Side-chain replacements in a nanobody against ribonuclease VapC

The target was the bacterial ribonuclease VapC: MIVLDTHAFLWWGQRNRRLTRAALRAIERSPRRGVAAVTLWELARLAEQQRIKVDVDIEAWLEEALAQEGVELLPITPGVAARSTRLGAFHADPADRLIVATALVHDVPLVTADSAITDSGVVETIW

The starting nanobody, numbered sequentially along its chain like the target, was: QVQLVESGGGLVQAGGSLRLSCAASGSGLNIFEMGWYRQAPGKQREVVATSAKSGKTNYADSVKGRFTISRDNDKNTVDLQMNNLKPEDTADYYCRAAVPRGIFLFESYWGQGTQVTVSS

Structure prediction before any mutation:
């Protein structure tokens, strides 16, 4: 399994060329594609802020995104919540902390373009 | 490649009811969402109600409890039952169909519109 951050999940569904070849290969070769629960909230917020264009009902849109082949919604468990507070030098917003903690609890790499996450070294990243 | 035909608009007194109907036609119809939008003179087009293929519905706050959307996936129709109409509901009403082009990507098709006028 791999975990996709919010933008990696969005760009994969869009077939967006912003995904690197390495990221696309990692996603397509993995039978299980984990999505942190907080990613749903981030997508809804980006749509509300008009930073992404969503011209359909947001709840229905999110349900269809989760219905993609091999996609698994990963909950904020007690372990994820606790881990998100213990990321050391990683000083990110709450959403990024929960995404990273989700990948760490499942012991899998995170697909992300975020250099702050990669440079922190707190989780194995793919890009 | 998707055509939408609306019907049911007209003039009605405040407190009255109207039922709008919309039928989609075309080849290979795979419609993710159908809905009703409205545009009053001098205002931007706004969503009124939507119905996803899954059966999920959404309503603008201004019409909630008064309007009911219903969709027939087999006939590719969407209806809007409008009860307890108010003068502020006066607008051109448009049917929309959202057709998927991929995950997260949709193409919109619009009807020609039907006028609703609510007199006080």

All structures and binding effects described here, however plausible, were computed rather than measured.

The first variant replaced K with R at position 56, in the binder's CDR2 loop. The lysine lay against target E59 and formed salt bridges with E59 and E63. This variant was predicted to bind about as well as the starting nanobody. Arginine made the same contacts, suggesting that either long, positive side chain suited these acidic residues. The starting sequence remained the working design.

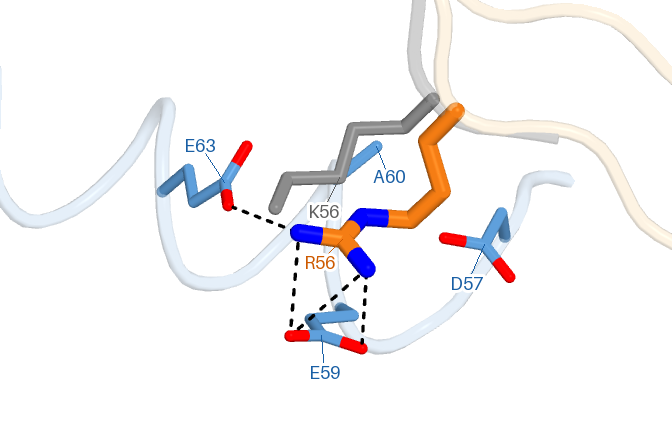
K to R at binder position 56, with the old side chain in gray, the new one in orange, and target D57, E59, A60 and E63 in blue. The close-ups each come from a single predicted structure, whose polar contacts are dashed; the text counts only contacts that most of the models share.

Next came F to L at position 104, in CDR3, where phenylalanine touched the target's helical residues F9, L10, G13, Q14, W61 and A65. Predicted affinity increased relative to the working design. Leucine rested against target G13, W61, E64 and A65, and its backbone gained a hydrogen bond to W61. The smaller side chain may have let the loop settle into bonding position while still providing nonpolar packing. L104 was carried forward.

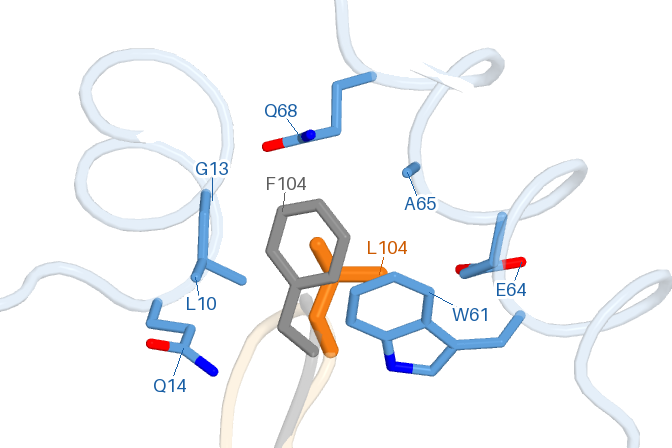
F to L at binder position 104, with target G13, W61, E64 and A65.

The replacement of P with A at position 100 altered a CDR3 residue that had no stable contact with the target. The modelled interface was likely worse than that of the working design. Alanine made no lasting contact either, but binder L104 lost its backbone hydrogen bond to target W61. Proline restricts the backbone, so it may have been holding the loop in a useful shape. P100 stayed.

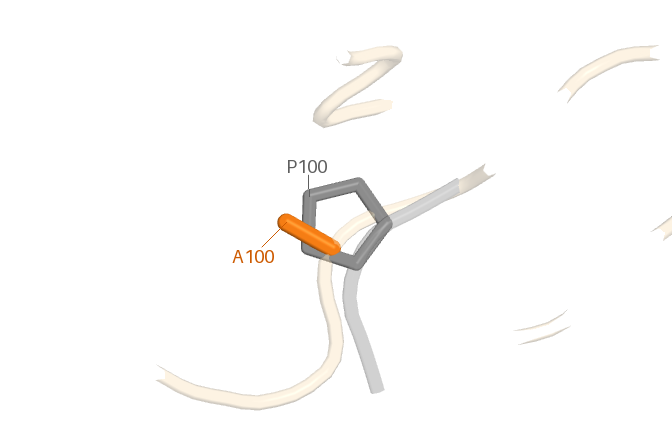
P to A at binder position 100, with no target residue near enough to be drawn.

In CDR1, F to A at position 32 removed a ring that lay against target V56, A60 and E64. Predicted affinity declined sharply, and the variant was dropped. The complex could not be modelled reliably, leaving no new contacts to inspect. One possibility was that alanine gave up the ring's packing without offering anything, such as a stiffer loop, in return.

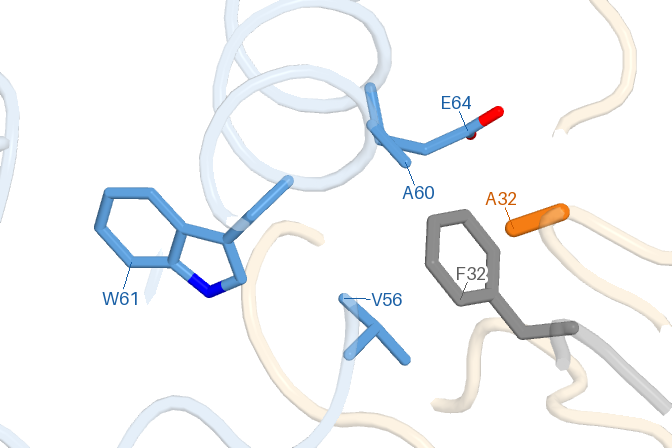
F to A at binder position 32, with target V56, A60, W61 and E64.

The following variant carried N to R at position 58, in CDR2, where asparagine formed a hydrogen bond to target D57. It was expected to bind about as well as the working design. Arginine only grazed D57, so the opposite charges did not produce a salt bridge. The original hydrogen bond apparently contributed little, and N58 was left in place.

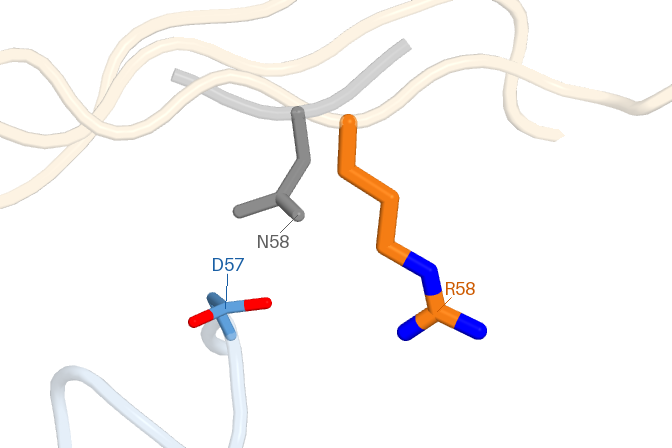
N to R at binder position 58, with target D57.

Back in CDR3, I to F at position 103 changed a residue that touched target G13 and Q68. Computed affinity rose relative to the working design. Phenylalanine kept those contacts, reached target F9, W12 and A65, and formed a backbone-to-backbone hydrogen bond with G13. Binder L104 gained a similar bond with G13 and exchanged its contact with target E64 for one with L10. The flat ring probably fitted well among the aromatic residues, while glycine's lack of a side chain allowed the backbones to approach. F103 joined L104 in the working design.

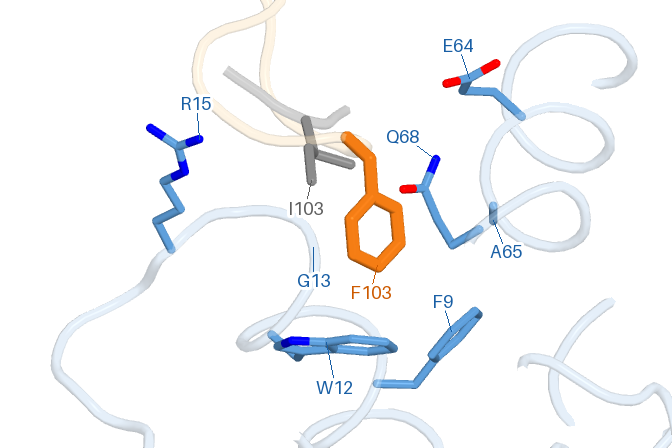
I to F at binder position 103, with target F9, W12, G13, A65 and Q68.

Two replacements then came together, E to F at position 33 in CDR1 and R to S at position 96 in CDR3. Both original residues met a target loop: the glutamate touched V56 and hydrogen-bonded to the backbone of D57, while the arginine lay against D55 and bonded to its backbone. The predicted interface was likely far worse than the working design's. Binder F33 touched target V56 and A60, S96 made no stable contact, and F32 lost its packing against V56 and A60. Losing both hydrogen bonds plausibly outweighed the contacts gained elsewhere, though the two effects could not be separated. Neither replacement was kept.

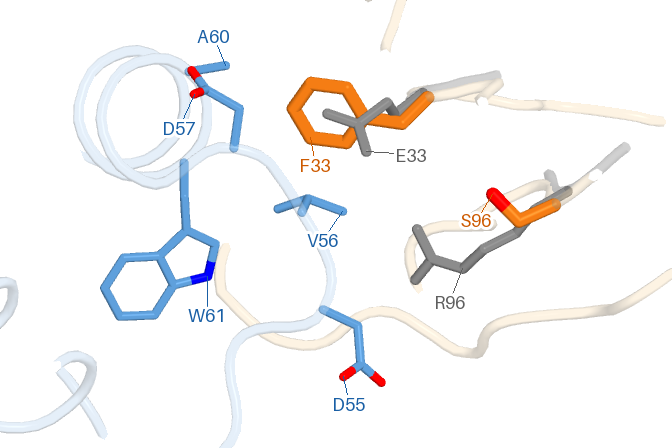
E to F at binder position 33 and R to S at position 96, with target D55, V56, D57 and A60.

Another pair combined E to Y at position 33 with F to V at position 103. The glutamate engaged target V56 and the D57 backbone, and the phenylalanine touched F9, W12, G13, A65 and Q68. Predicted affinity fell steeply, and the pair was discarded. No dependable arrangement of the complex emerged. Valine may have been too short or tyrosine too bulky, but the variant could not distinguish these explanations.

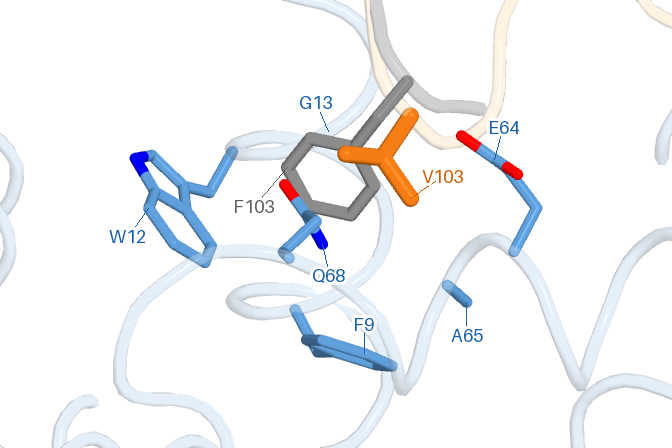
F to V at binder position 103, with target F9, W12, G13, A65 and Q68.

The next replacement was A to V at position 98, a CDR3 residue that only brushed target V56. This variant was predicted to bind far worse than the working design. Its placement on the target was too uncertain for contacts to explain the result. Valine branches close to the backbone and might have crowded its neighbors or distorted the loop. A98 was retained.

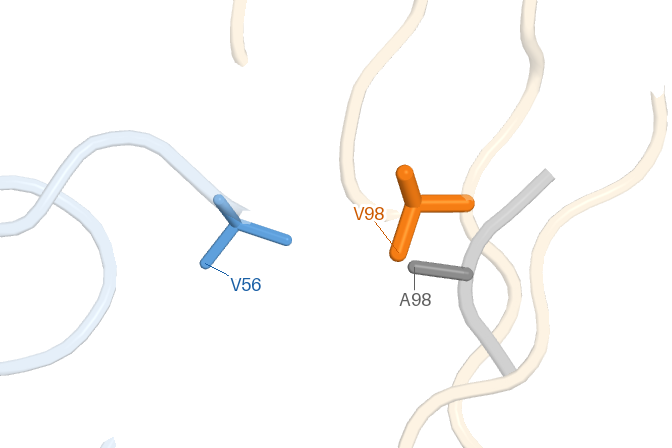
A to V at binder position 98, with target V56.

N to R at position 58 was then tried with F103 present, a setting in which the asparagine made only slight contact with target D57. Predicted affinity roughly matched that of the working design. Arginine again only skimmed D57, consistent with a position at the margin of the interface. The replacement was not adopted.

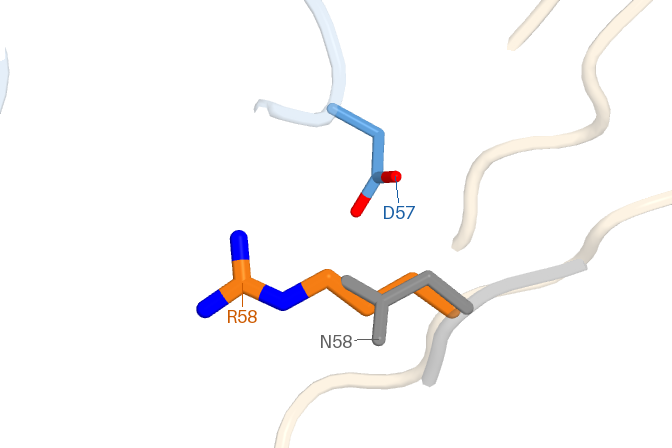
N to R at binder position 58, beside target D57.

The next variant paired F to P at position 32 with F to L at position 106, in CDR3. Binder F32 touched target V56, A60 and E64, and binder F106 touched V56 and W61. The modelled interface was likely better than that of the working design. P32 touched only E64, while L106 kept both partners. Elsewhere, binder N30 gained a hydrogen bond to target E64, binder K53 formed a salt bridge with E64, and the backbone of binder R101 bonded to target R15.

Proline may have shaped CDR1 so that polar groups could reach E64. That would fit the different result with alanine, although the surrounding sequence had also changed and neither replacement was tested alone. Both were carried forward.

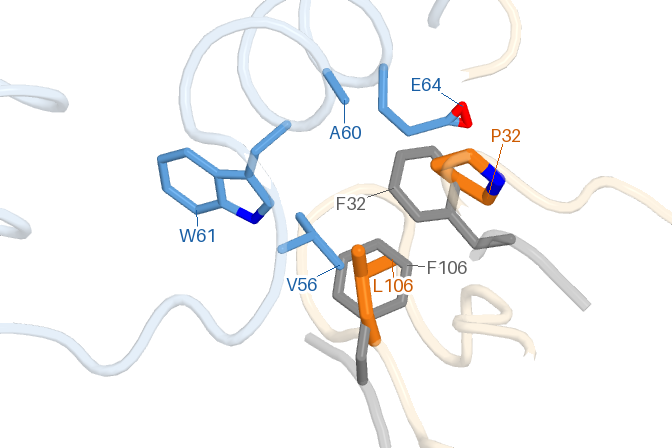
F to P at binder position 32 and F to L at position 106, with target V56, A60, W61 and E64.

E to W at position 33 then replaced the glutamate that touched target V56 and bonded to the D57 backbone. Expected affinity declined greatly. Tryptophan spread across target V56, A60, W61 and E64, but the bond to D57 disappeared, and binder N30, P32 and K53 all lost their contacts with E64. The large ring seemed to displace a polar network, and new contacts from binder Y37 and K56 did not compensate. E33 stayed.

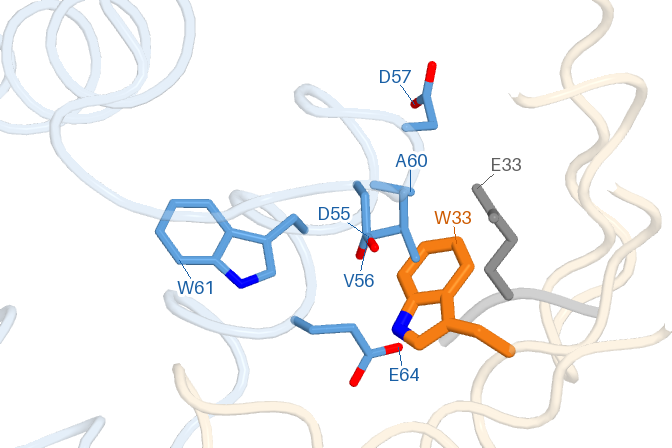
E to W at binder position 33, with target V56, D57, A60, W61 and E64.

F to I at position 103 restored the starting residue where the ring had contacted target F9, W12, G13, A65 and Q68. The variant was predicted to bind much less well than the working design and was set aside. Isoleucine touched only G13, without the backbone hydrogen bond. Binder R101 lost its bond to target R15, and binder L104 lost its L10 contact and its bond to W61. The ring therefore appeared to seat the neighboring stretch of CDR3 as well as itself.

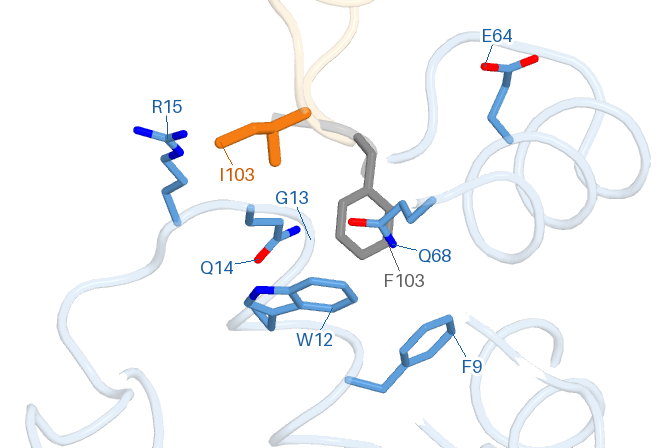
F to I at binder position 103, with target F9, W12, G13, R15 and Q68.

F to W at position 103 put a larger aromatic group in place of that same ring beside target F9, W12 and G13. Computed affinity dropped far below that of the working design. Tryptophan touched only G13 and Q68 and lacked the backbone bond to G13, while binder R101 lost its bond to target R15. Aromatic character alone seemed insufficient, probably because the double ring could not fit the same space. The variant was not kept.

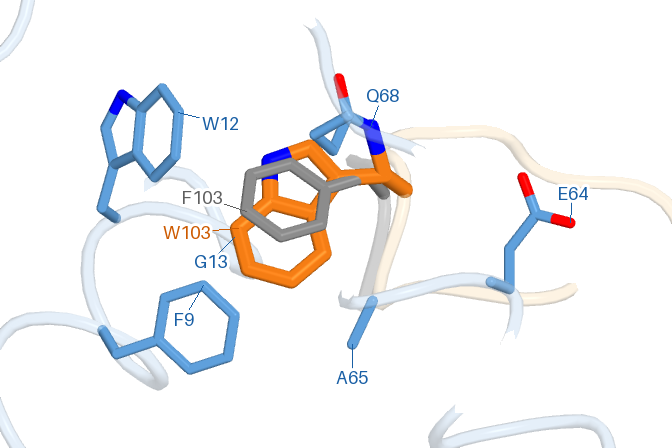
F to W at binder position 103, with target F9, W12, G13, A65 and Q68.

F to L at position 103 exchanged the ring, which spanned target F9, W12, G13, A65 and Q68, for a branched nonpolar chain. The predicted interface was likely much poorer than the working design's. Leucine reached only W12 and G13, and the backbone bond to G13 was gone. Binder R101 and L104 lost the same contacts as with isoleucine. The site appeared to select for phenylalanine's shape as well as its hydrophobicity, and F103 remained.

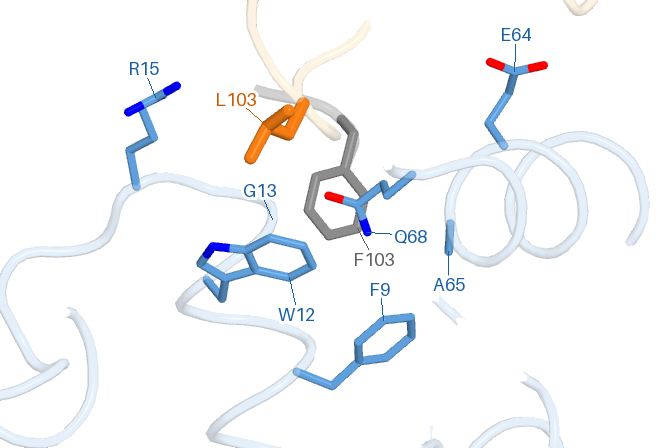
F to L at binder position 103, with target F9, W12, G13, R15 and A65.

Another variant combined E to Y at position 33 with S to R at position 54, in CDR2. The glutamate contacted target V56 and the D57 backbone, while the serine scarcely reached E63. Predicted affinity declined. Tyrosine touched target V56, A60 and W61 and bonded to the A60 backbone. Arginine lay along target E63, E64 and A67 and formed a salt bridge with E64. However, binder N30 and K53 lost their bonds to E64, and binder K56 lost its packing against D57. The new interactions may have displaced more useful ones, though the cost could not be assigned to either replacement. Both were dropped.

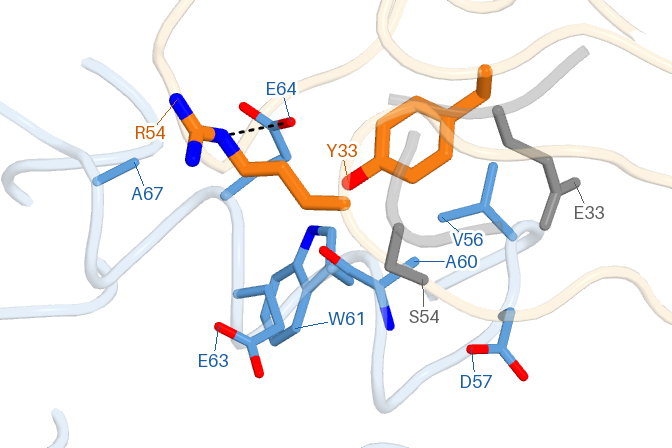
E to Y at binder position 33 and S to R at position 54, with target V56, A60, W61, E63, E64 and A67.

R to L at position 96 replaced the arginine that lay against target D55 and hydrogen-bonded to its backbone. This variant was predicted to bind far worse than the working design. Leucine made no stable target contact, and binder E33 now sat close to the similarly charged target D57. Arginine probably both anchored the target loop and offset the negative charge nearby, neither of which a leucine side chain could do. R96 was retained.

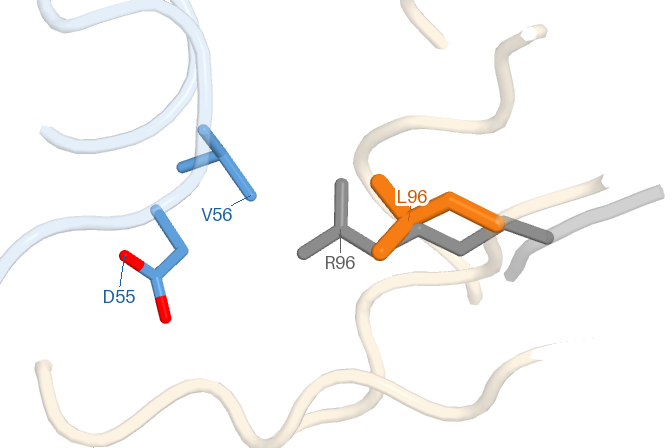
R to L at binder position 96, with target D55 and V56.

The best design overall carried F to P at position 32, I to F at position 103, and F to L at positions 104 and 106. It had a confidently modelled interface and was predicted to bind far better than the starting nanobody.

Its sequence was: QVQLVESGGGLVQAGGSLRLSCAASGSGLNIPEMGWYRQAPGKQREVVATSAKSGKTNYADSVKGRFTISRDNDKNTVDLQMNNLKPEDTADYYCRAAVPRGFLLLESYWGQGTQVTVSS

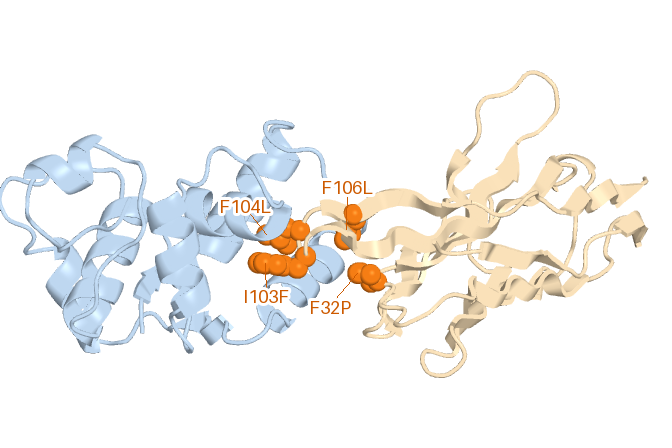
The whole final complex, with the target in pale blue, the binder in pale orange, and side chains that differ from the start as orange spheres.

Taken together, the predictions favored a closely fitted nonpolar CDR3 against the target's helices. Binder position 103 did best with phenylalanine beside target F9, W12 and G13, and position 104 did better with leucine than phenylalanine beside W61 and A65. Both residues also bonded to the G13 backbone. Proline at binder position 32 and leucine at 106 were favored as a pair, accompanied by polar contacts from binder N30 and K53 to target E64.

Along the target's acidic stretch from D55 to E59, the predictions favored binder E33 and R96 as hydrogen-bond partners for the backbone. Either lysine or arginine served at binder position 56, and arginine offered no advantage at 58. They argued against aromatic residues at binder position 33, removal of the arginine at 96, alanine at 32 or 100, valine at 98, and aliphatic residues or tryptophan at 103. Added bulk was favored only where it fitted the surface and preserved the surrounding hydrogen bonds.